Designing a minibinder for a putative lipocalin from Rhipicephalus microplus

Target sequence: MVVKELFVLLLASYSTTLECKLPVLSLRVLSIQKFLWTKEQIWTFNTTKPSRNRCQVDELKNMKKTSIYFMRCFYMNMKKICIKKLGKFSRFRPQRMEIDMTGRNYTVHEDILYASKTFGCAVIMVTTKQLKRRITFDLRVRIHR

Starting binder: SDFDDEEFLALKASGKLDDYELVPVFLPEFAKASKGMSRAEQKELFVTKFVRFWPGQTEKQAETFFEMLYPQ

Backbone model:
């Protein structure tokens, strides 16, 4: 089941009308809130994260000016896991979502680096800092229903 | 006016900028430096520079990131 879902997503990526065309890379700061503001599911099509988690999907539940509540689901060893995520925004860093890690000794934030004009897809930089800072990159795609 | 590998590495070593602040700096400079190259040449150059600047990243991670930024 998980393999078939990944295969369908890869085929949809090849045949969709949504494209991450190479633009002239702009110095314009993008808003991660604009990308996240959708009723569509947001799938992680590709990642540099060395993780066994597969088929990550984000679903928006609520967004306000300074916060977002969303569900992040993925498969770990054939088991679907869904986690409630709270994100925080600042007007001083519109590209960034700080993931609420209250009670943890590390931080996570996600920065939008790149997006198609319609926000159908985006490249997200994920930063995790505990003792050392680790940076990974995701290709995230809105999926039409 | 043009950054080169030694200038970029010196900037990283100075500790004046966070690593995440340097990725958005690297990307437009790479795009300028690789202008006019074939995609295969761009990919090879990208992977070489990226792992040089961020040695914690593997060549496979750099290739994956390149494919996100420069799809076929």
């Amino acid at each position: 089941m998980v393999v078939k879902e990944l295969f369908v997503l890869l085929l949809a990526s090849y045949s969709t009308t949504l494209e991450c065309k190479l633009p002239v890379l702009s110095l314009r700061v993008l808003s991660i809130q604009k990308f996240l503001w959708t009723k569509e599911q947001i799938w992680t099509f590709n990642t540099t994260k060395p993780s066994r988690n597969r088929c990550q999907v984000d679903e928006l539940k609520n967004m306000k000016k300074t916060s977002i509540y969303f569900m992040r689901c993925f498969y770990m060893n054939m088991k679907k896991i869904c986690i409630k995520k709270l994100g925080k925004f600042s007007r001083f860093r519109p590209q960034r979502m700080e993931i609420d890690m209250t009670g943890r000794n590390y931080t996570v934030h996600e920065d939008i680096l790149y997006a198609s004009k319609t926000f159908g897809c985006a490249v997200i930089m994920v930063t995790t800092k505990q003792l050392k800072r680790r940076i990974t990159f995701d290709l995230r795609v809105r999926i039409h229903r | 006016s043009d950054f080169d590998d030694e200038e970029f590495l010196a900037l990283k070593a100075s500790g004046k900028l966070d690593d995440y602040e340097l990725v958005p700096v690297f990307l437009p400079e790479f795009a300028k430096a690789s202008k006019g190259m074939s995609r295969a040449e761009q990919k090879e150059l990208f992977v070489t520079k990226f792992v040089r600047f961020w040695p914690g990243q593997t060549e496979k991670q750099a290739e994956t990131f390149f494919e996100m930024l420069y799809p076929q």

All structures and binding effects here are predictions from computer models, not measurements.

Q: Suppose Y20F and F65Y were present in the starting binder, the initial reference. Would it be predicted to bind more poorly?

A: Yes, much more poorly. In the reference, Y20 in helix 2 rests against the target's R96, and F65 in helix 4 against its F137. One swap removes a hydroxyl and the other adds one, but the variant cannot be placed reliably, so neither can be singled out.

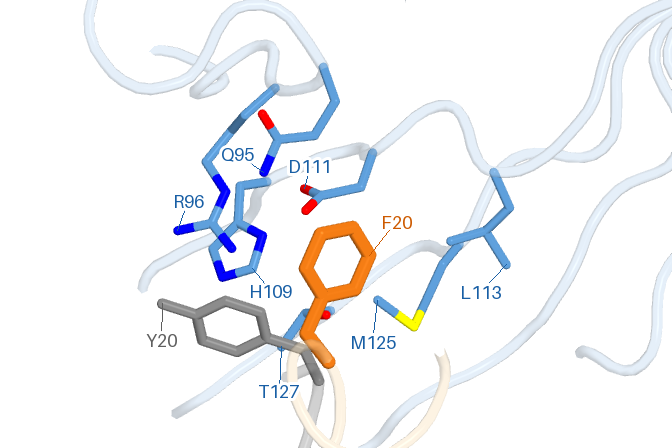
Y20F overlaid on the reference pose near target R96, D111 and L113, with the old side chain gray, the new one orange and target residues blue. In every panel, a dashed line is a polar contact in that particular model; the text follows the consensus of the predictions, so the two can differ.

Q: Is predicted binding preserved in the D18Y, F50M variant?

A: No, it is greatly reduced. The binder's loop residue D18 forms a salt bridge with target R133, which tyrosine cannot do. Methionine replaces the helix 3 ring that meets target F137. Either change could matter, and the new contacts are uncertain.

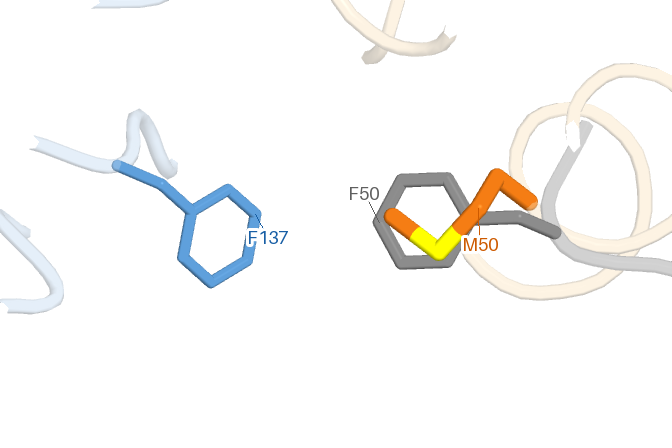
F50M beside target F137.

Q: State whether P28R with L69E is favourable or unfavourable for predicted binding.

A: Neither; it looks neutral. In helix 2, P28 lies against target L25, whereas arginine only brushes target L27. In helix 4, L69 grazes target L22, Y114 and V123, whereas glutamate packs against Y114 and hydrogen-bonds to it. Binder Y20 also gains contact with target L113. Gains and losses may cancel, and the reference stays.

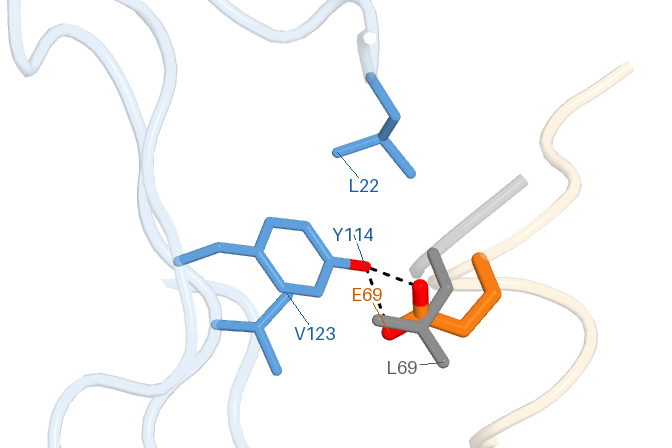
L69E near target L22, Y114 and V123.

Q: Suppose Q57M and F65Q were present. Would the modelled binding be poorer?

A: Yes, far poorer. The binder's loop residue Q57 hydrogen-bonds to the backbone of target I135, a role the methionine side chain is ill suited to. Glutamine at 65 puts a polar group where a ring met target F137. Both are plausible costs, though no dependable pose emerges.

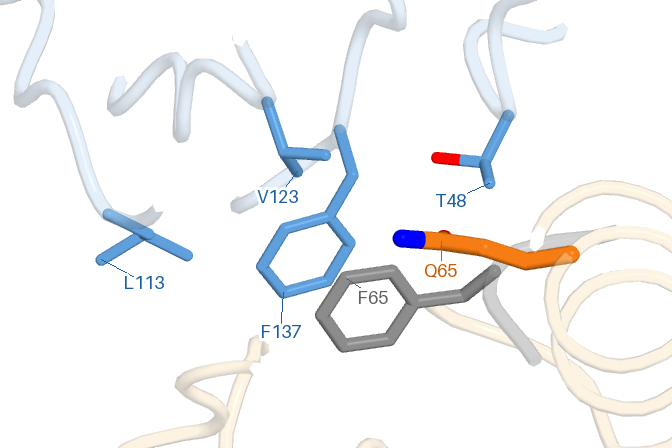
F65Q overlaid on the reference pose near target L113, V123 and F137.

Q: Is binding expected to be preserved with D18Y and F65W?

A: No, it falls sharply. The binder again loses the charge that pairs with target R133, and tryptophan may be too bulky beside target F137. With the variant's position unresolved, the two effects cannot be separated.

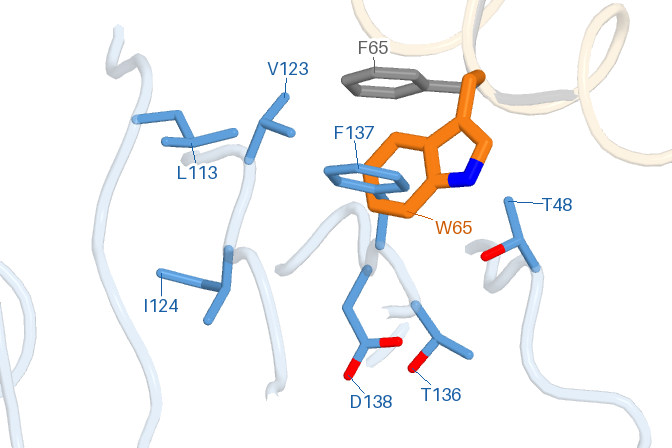
F65W overlaid on the reference pose near target V123, F137 and D138.

Q: State whether Y20F with T64S is favourable or unfavourable in the model.

A: Unfavourable. Binder Y20 loses its hydroxyl near target R96, and T64 in helix 4 loses a methyl group where it meets target T48. The new pose is uncertain. Both rounds containing Y20F have lost ground, hinting that the hydroxyl is useful, but neither tests it alone.

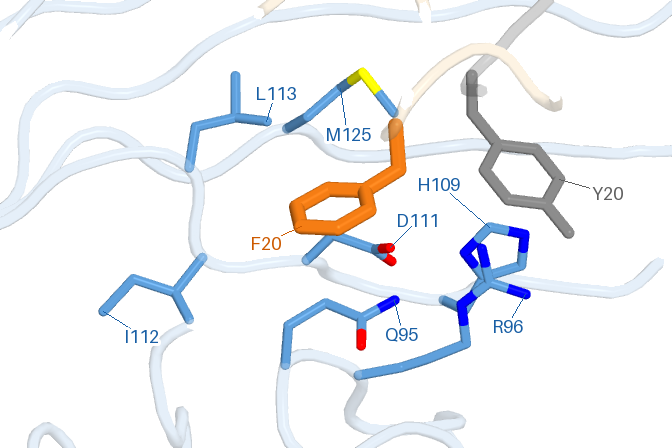
Y20F near target Q95, R96 and D111.

Q: Suppose F50Y and L69K were present. Would a poorer binder be predicted?

A: Yes, a much poorer one. Tyrosine adds a hydroxyl to the ring facing target F137, and lysine brings positive charge near target L22, Y114 and V123. That largely nonpolar patch may disfavour lysine, but there is no trustworthy pose to check.

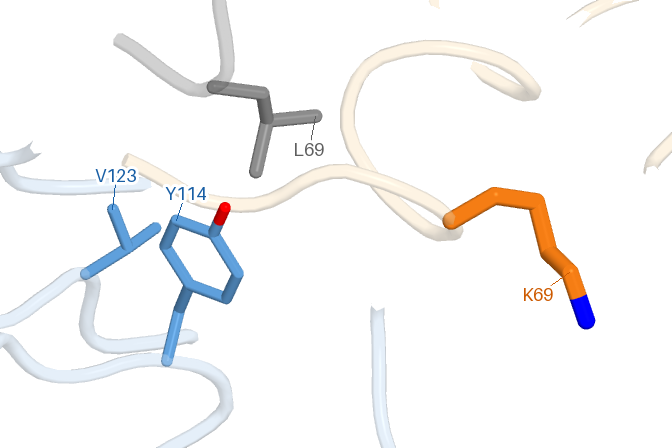
L69K overlaid on the reference pose near target Y114 and V123.

Q: Is computed binding preserved in the D18Q, L69Y variant?

A: No, it drops steeply. Glutamine stays polar but cannot form the salt bridge to target R133, while tyrosine adds bulk near target Y114. The model finds no convincing placement. Every variant lacking binder D18 has fared badly, though always with a second swap.

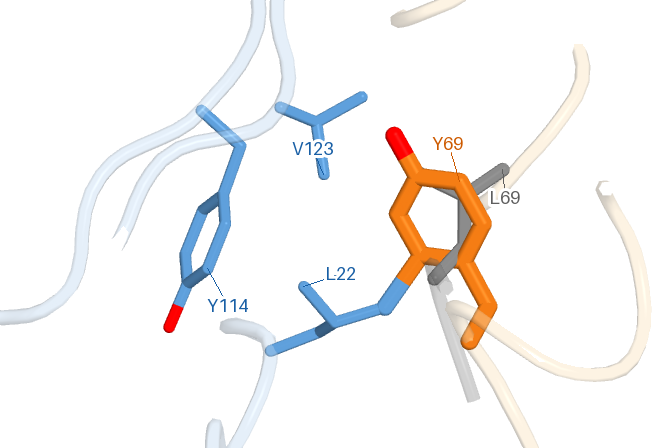
L69Y near target L22, Y114 and V123.

Q: State whether P28Y is favourable or unfavourable for predicted binding.

A: Strongly favourable, and this variant becomes the reference. Tyrosine lies against target L25, as proline did, but the binder shifts its pose. The ring offers leucine a broader surface, and removing proline may let helix 2 settle differently. The contacts alone do not explain so large a gain.

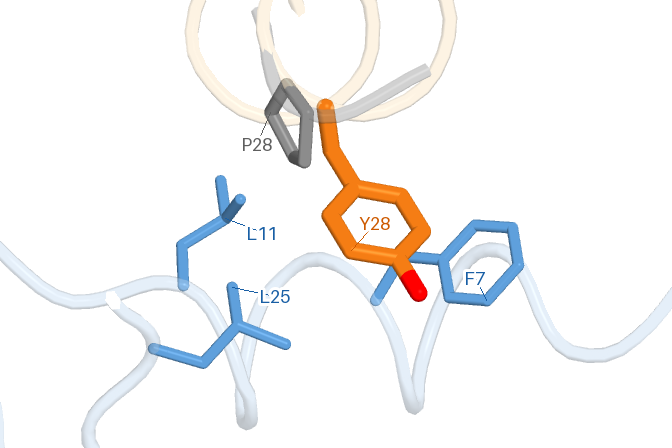
P28Y near target F7, L11 and L25, with the old binder overlaid on the new pose.

Q: Suppose V23A and F50Y were added to the P28Y reference. Would predicted binding be poorer?

A: No, about as good as before, and neither swap is kept. Binder positions 23, in helix 2, and 50 both touch target F137 before and after, and binder L69 gains contact with target V24. This pose apparently accommodates the smaller side chain and the extra hydroxyl together.

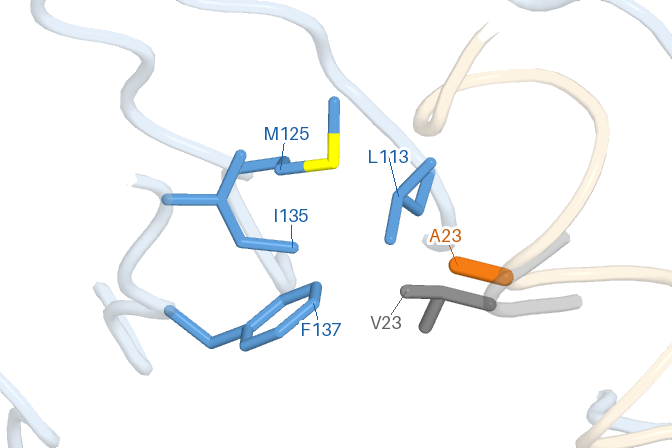
V23A near target L113, M125, I135 and F137.

Q: Is modelled binding preserved in the Y28T, M68H variant?

A: No, it is much reduced. Threonine replaces the ring against target L25. Binder M68, in helix 4, nestles among target N46, T47, F137, D138 and L139, where the stiffer, more polar histidine may fit badly. The variant's contacts cannot be established.

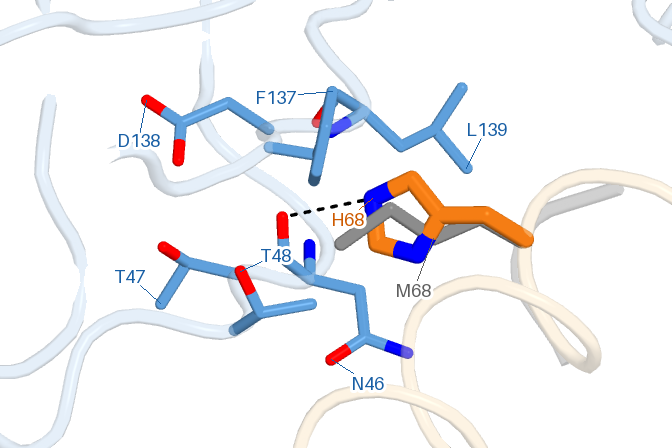
M68H among target N46, T47, F137, D138 and L139.

Q: State whether Y28V with M68L is expected to be favourable or unfavourable for binding.

A: Unfavourable. Valine still touches target L25. Leucine keeps target N46, D138 and L139 but loses T47 and F137, suggesting that methionine's unbranched reach matters. The smaller side chain at 28 may share the blame.

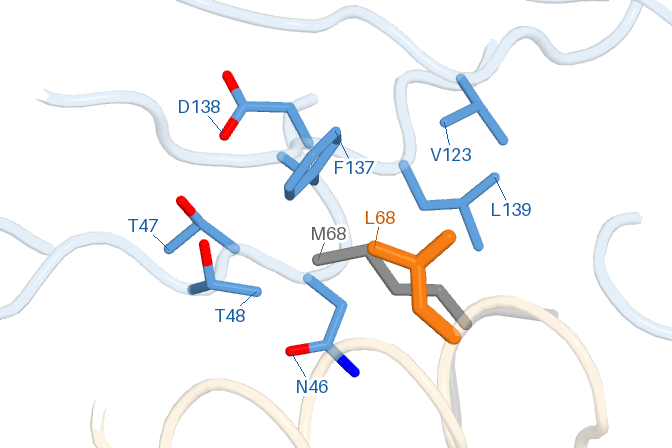
M68L among target N46, T47, F137, D138 and L139.

Q: Suppose F65L were present. Would the binder be poorer in the model?

A: Yes, poorer. Leucine still touches target F137, and this single swap shows that a nonpolar contact is not enough to match phenylalanine. Together with the earlier tyrosine, glutamine and tryptophan variants, it suggests that phenylalanine's particular size and flat, nonpolar shape suit the site.

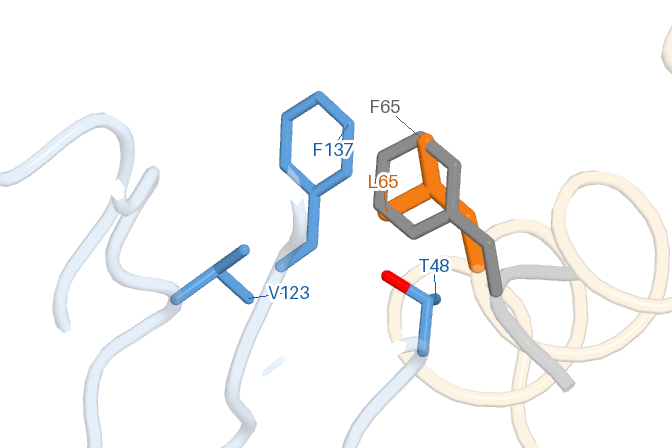
F65L near target T48, V123 and F137.

Q: Is predicted binding preserved in the E21K, P71S variant?

A: Preserved and improved, so both swaps join the reference. Binder position 21, in helix 2, makes no lasting target contact with either charge. In the binder's terminal loop, serine gives up proline's contact with target E19, and binder P24 also leaves target L113. These contacts do not account for the improvement.

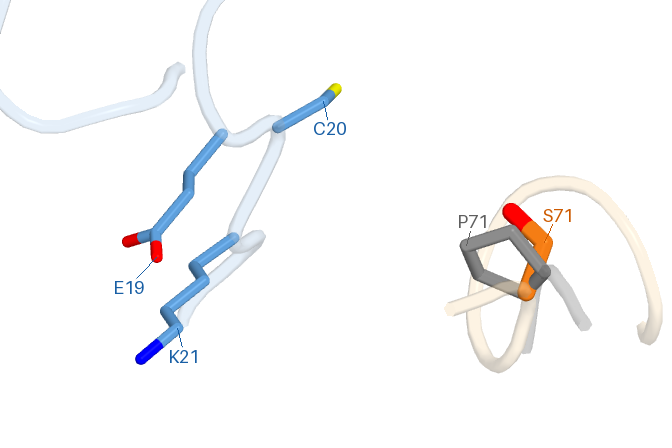
P71S near target E19, C20 and K21.

Q: State whether L27V with Y28R is favourable or unfavourable for computed binding.

A: Favourable, and both helix 2 swaps are carried forward. Valine keeps leucine's contact with target Y114 and adds target V24. Arginine packs against target L25 and L27, as tyrosine did, and adds a hydrogen bond to the L25 backbone. Binder L69 also gains target Y114. Arginine's long stem and polar tip seem to suit this stretch, but it gave no net gain alongside L69E earlier, and the credit here belongs to the pair.

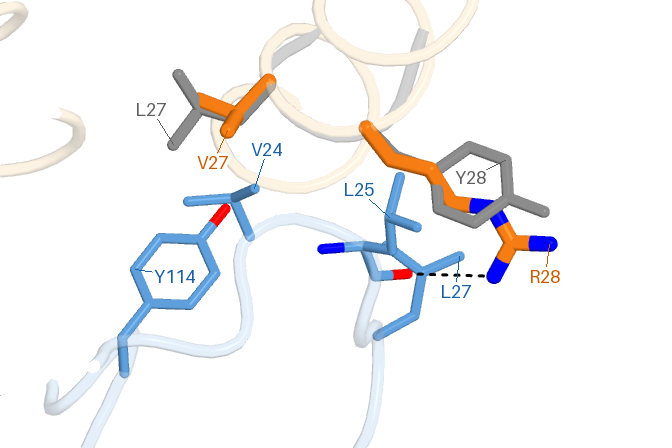
Y28R and L27V beside target V24, L25, L27 and Y114.

Q: Suppose A31R and L69G were present. Would binding be predicted to weaken?

A: Yes, greatly. In helix 2, alanine skims target V24 and L25, while arginine rests on target L22. Glycine loses leucine's packing against target V24 and Y114, only grazes L22, and may loosen helix 4. Binder V27 also loses target V24, and binder R28 its backbone hydrogen bond, so the whole patch appears disturbed.

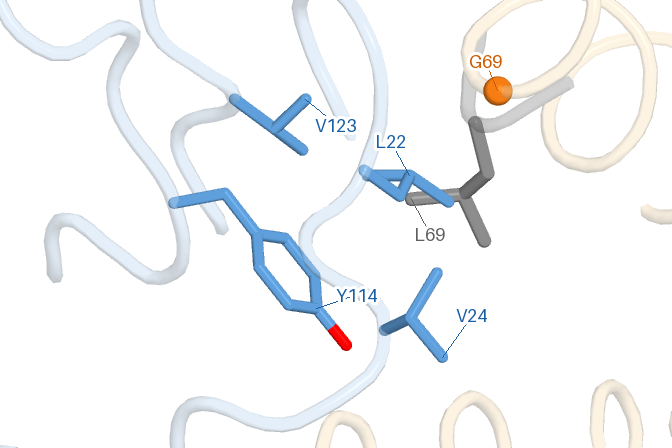
L69G near target L22, V24, Y114 and V123.

The best design carries E21K, L27V, P28R and P71S. It is predicted to bind far better than the start, with a confidently modelled interface.

Final binder: SDFDDEEFLALKASGKLDDYKLVPVFVREFAKASKGMSRAEQKELFVTKFVRFWPGQTEKQAETFFEMLYSQ

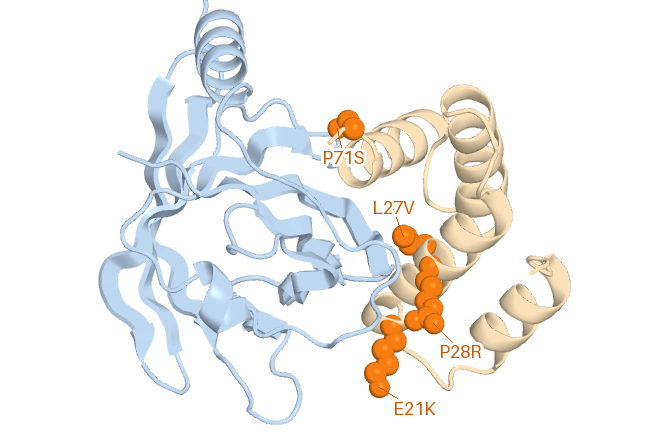
The final complex, with the target pale blue, the binder pale orange and side chains that differ from the start as orange spheres.

The predictions favour a nonpolar cluster of binder V23, F50, F65 and M68 around target F137. Phenylalanine at 65 has the most direct support, and methionine at 68 reaches several neighbouring target residues. Positions 23 and 50 tolerate alanine and tyrosine together.

They also favour nonpolar V27 and L69 against target V24 and Y114, and a large side chain at binder position 28, tyrosine or arginine, against target L25. Polar support comes from binder Q57 and Q61, which hydrogen-bond to the backbone of target I135 and T48, and from an acid paired with target R133, initially binder D18 and finally D19. Binder Y20 ends up against target Q95 and D111, and T64 against target T48.

The predictions argue against replacing binder F65. More tentatively, since these swaps came in pairs, they discourage replacing D18, Y20 or M68, and putting glycine, lysine or tyrosine at 69.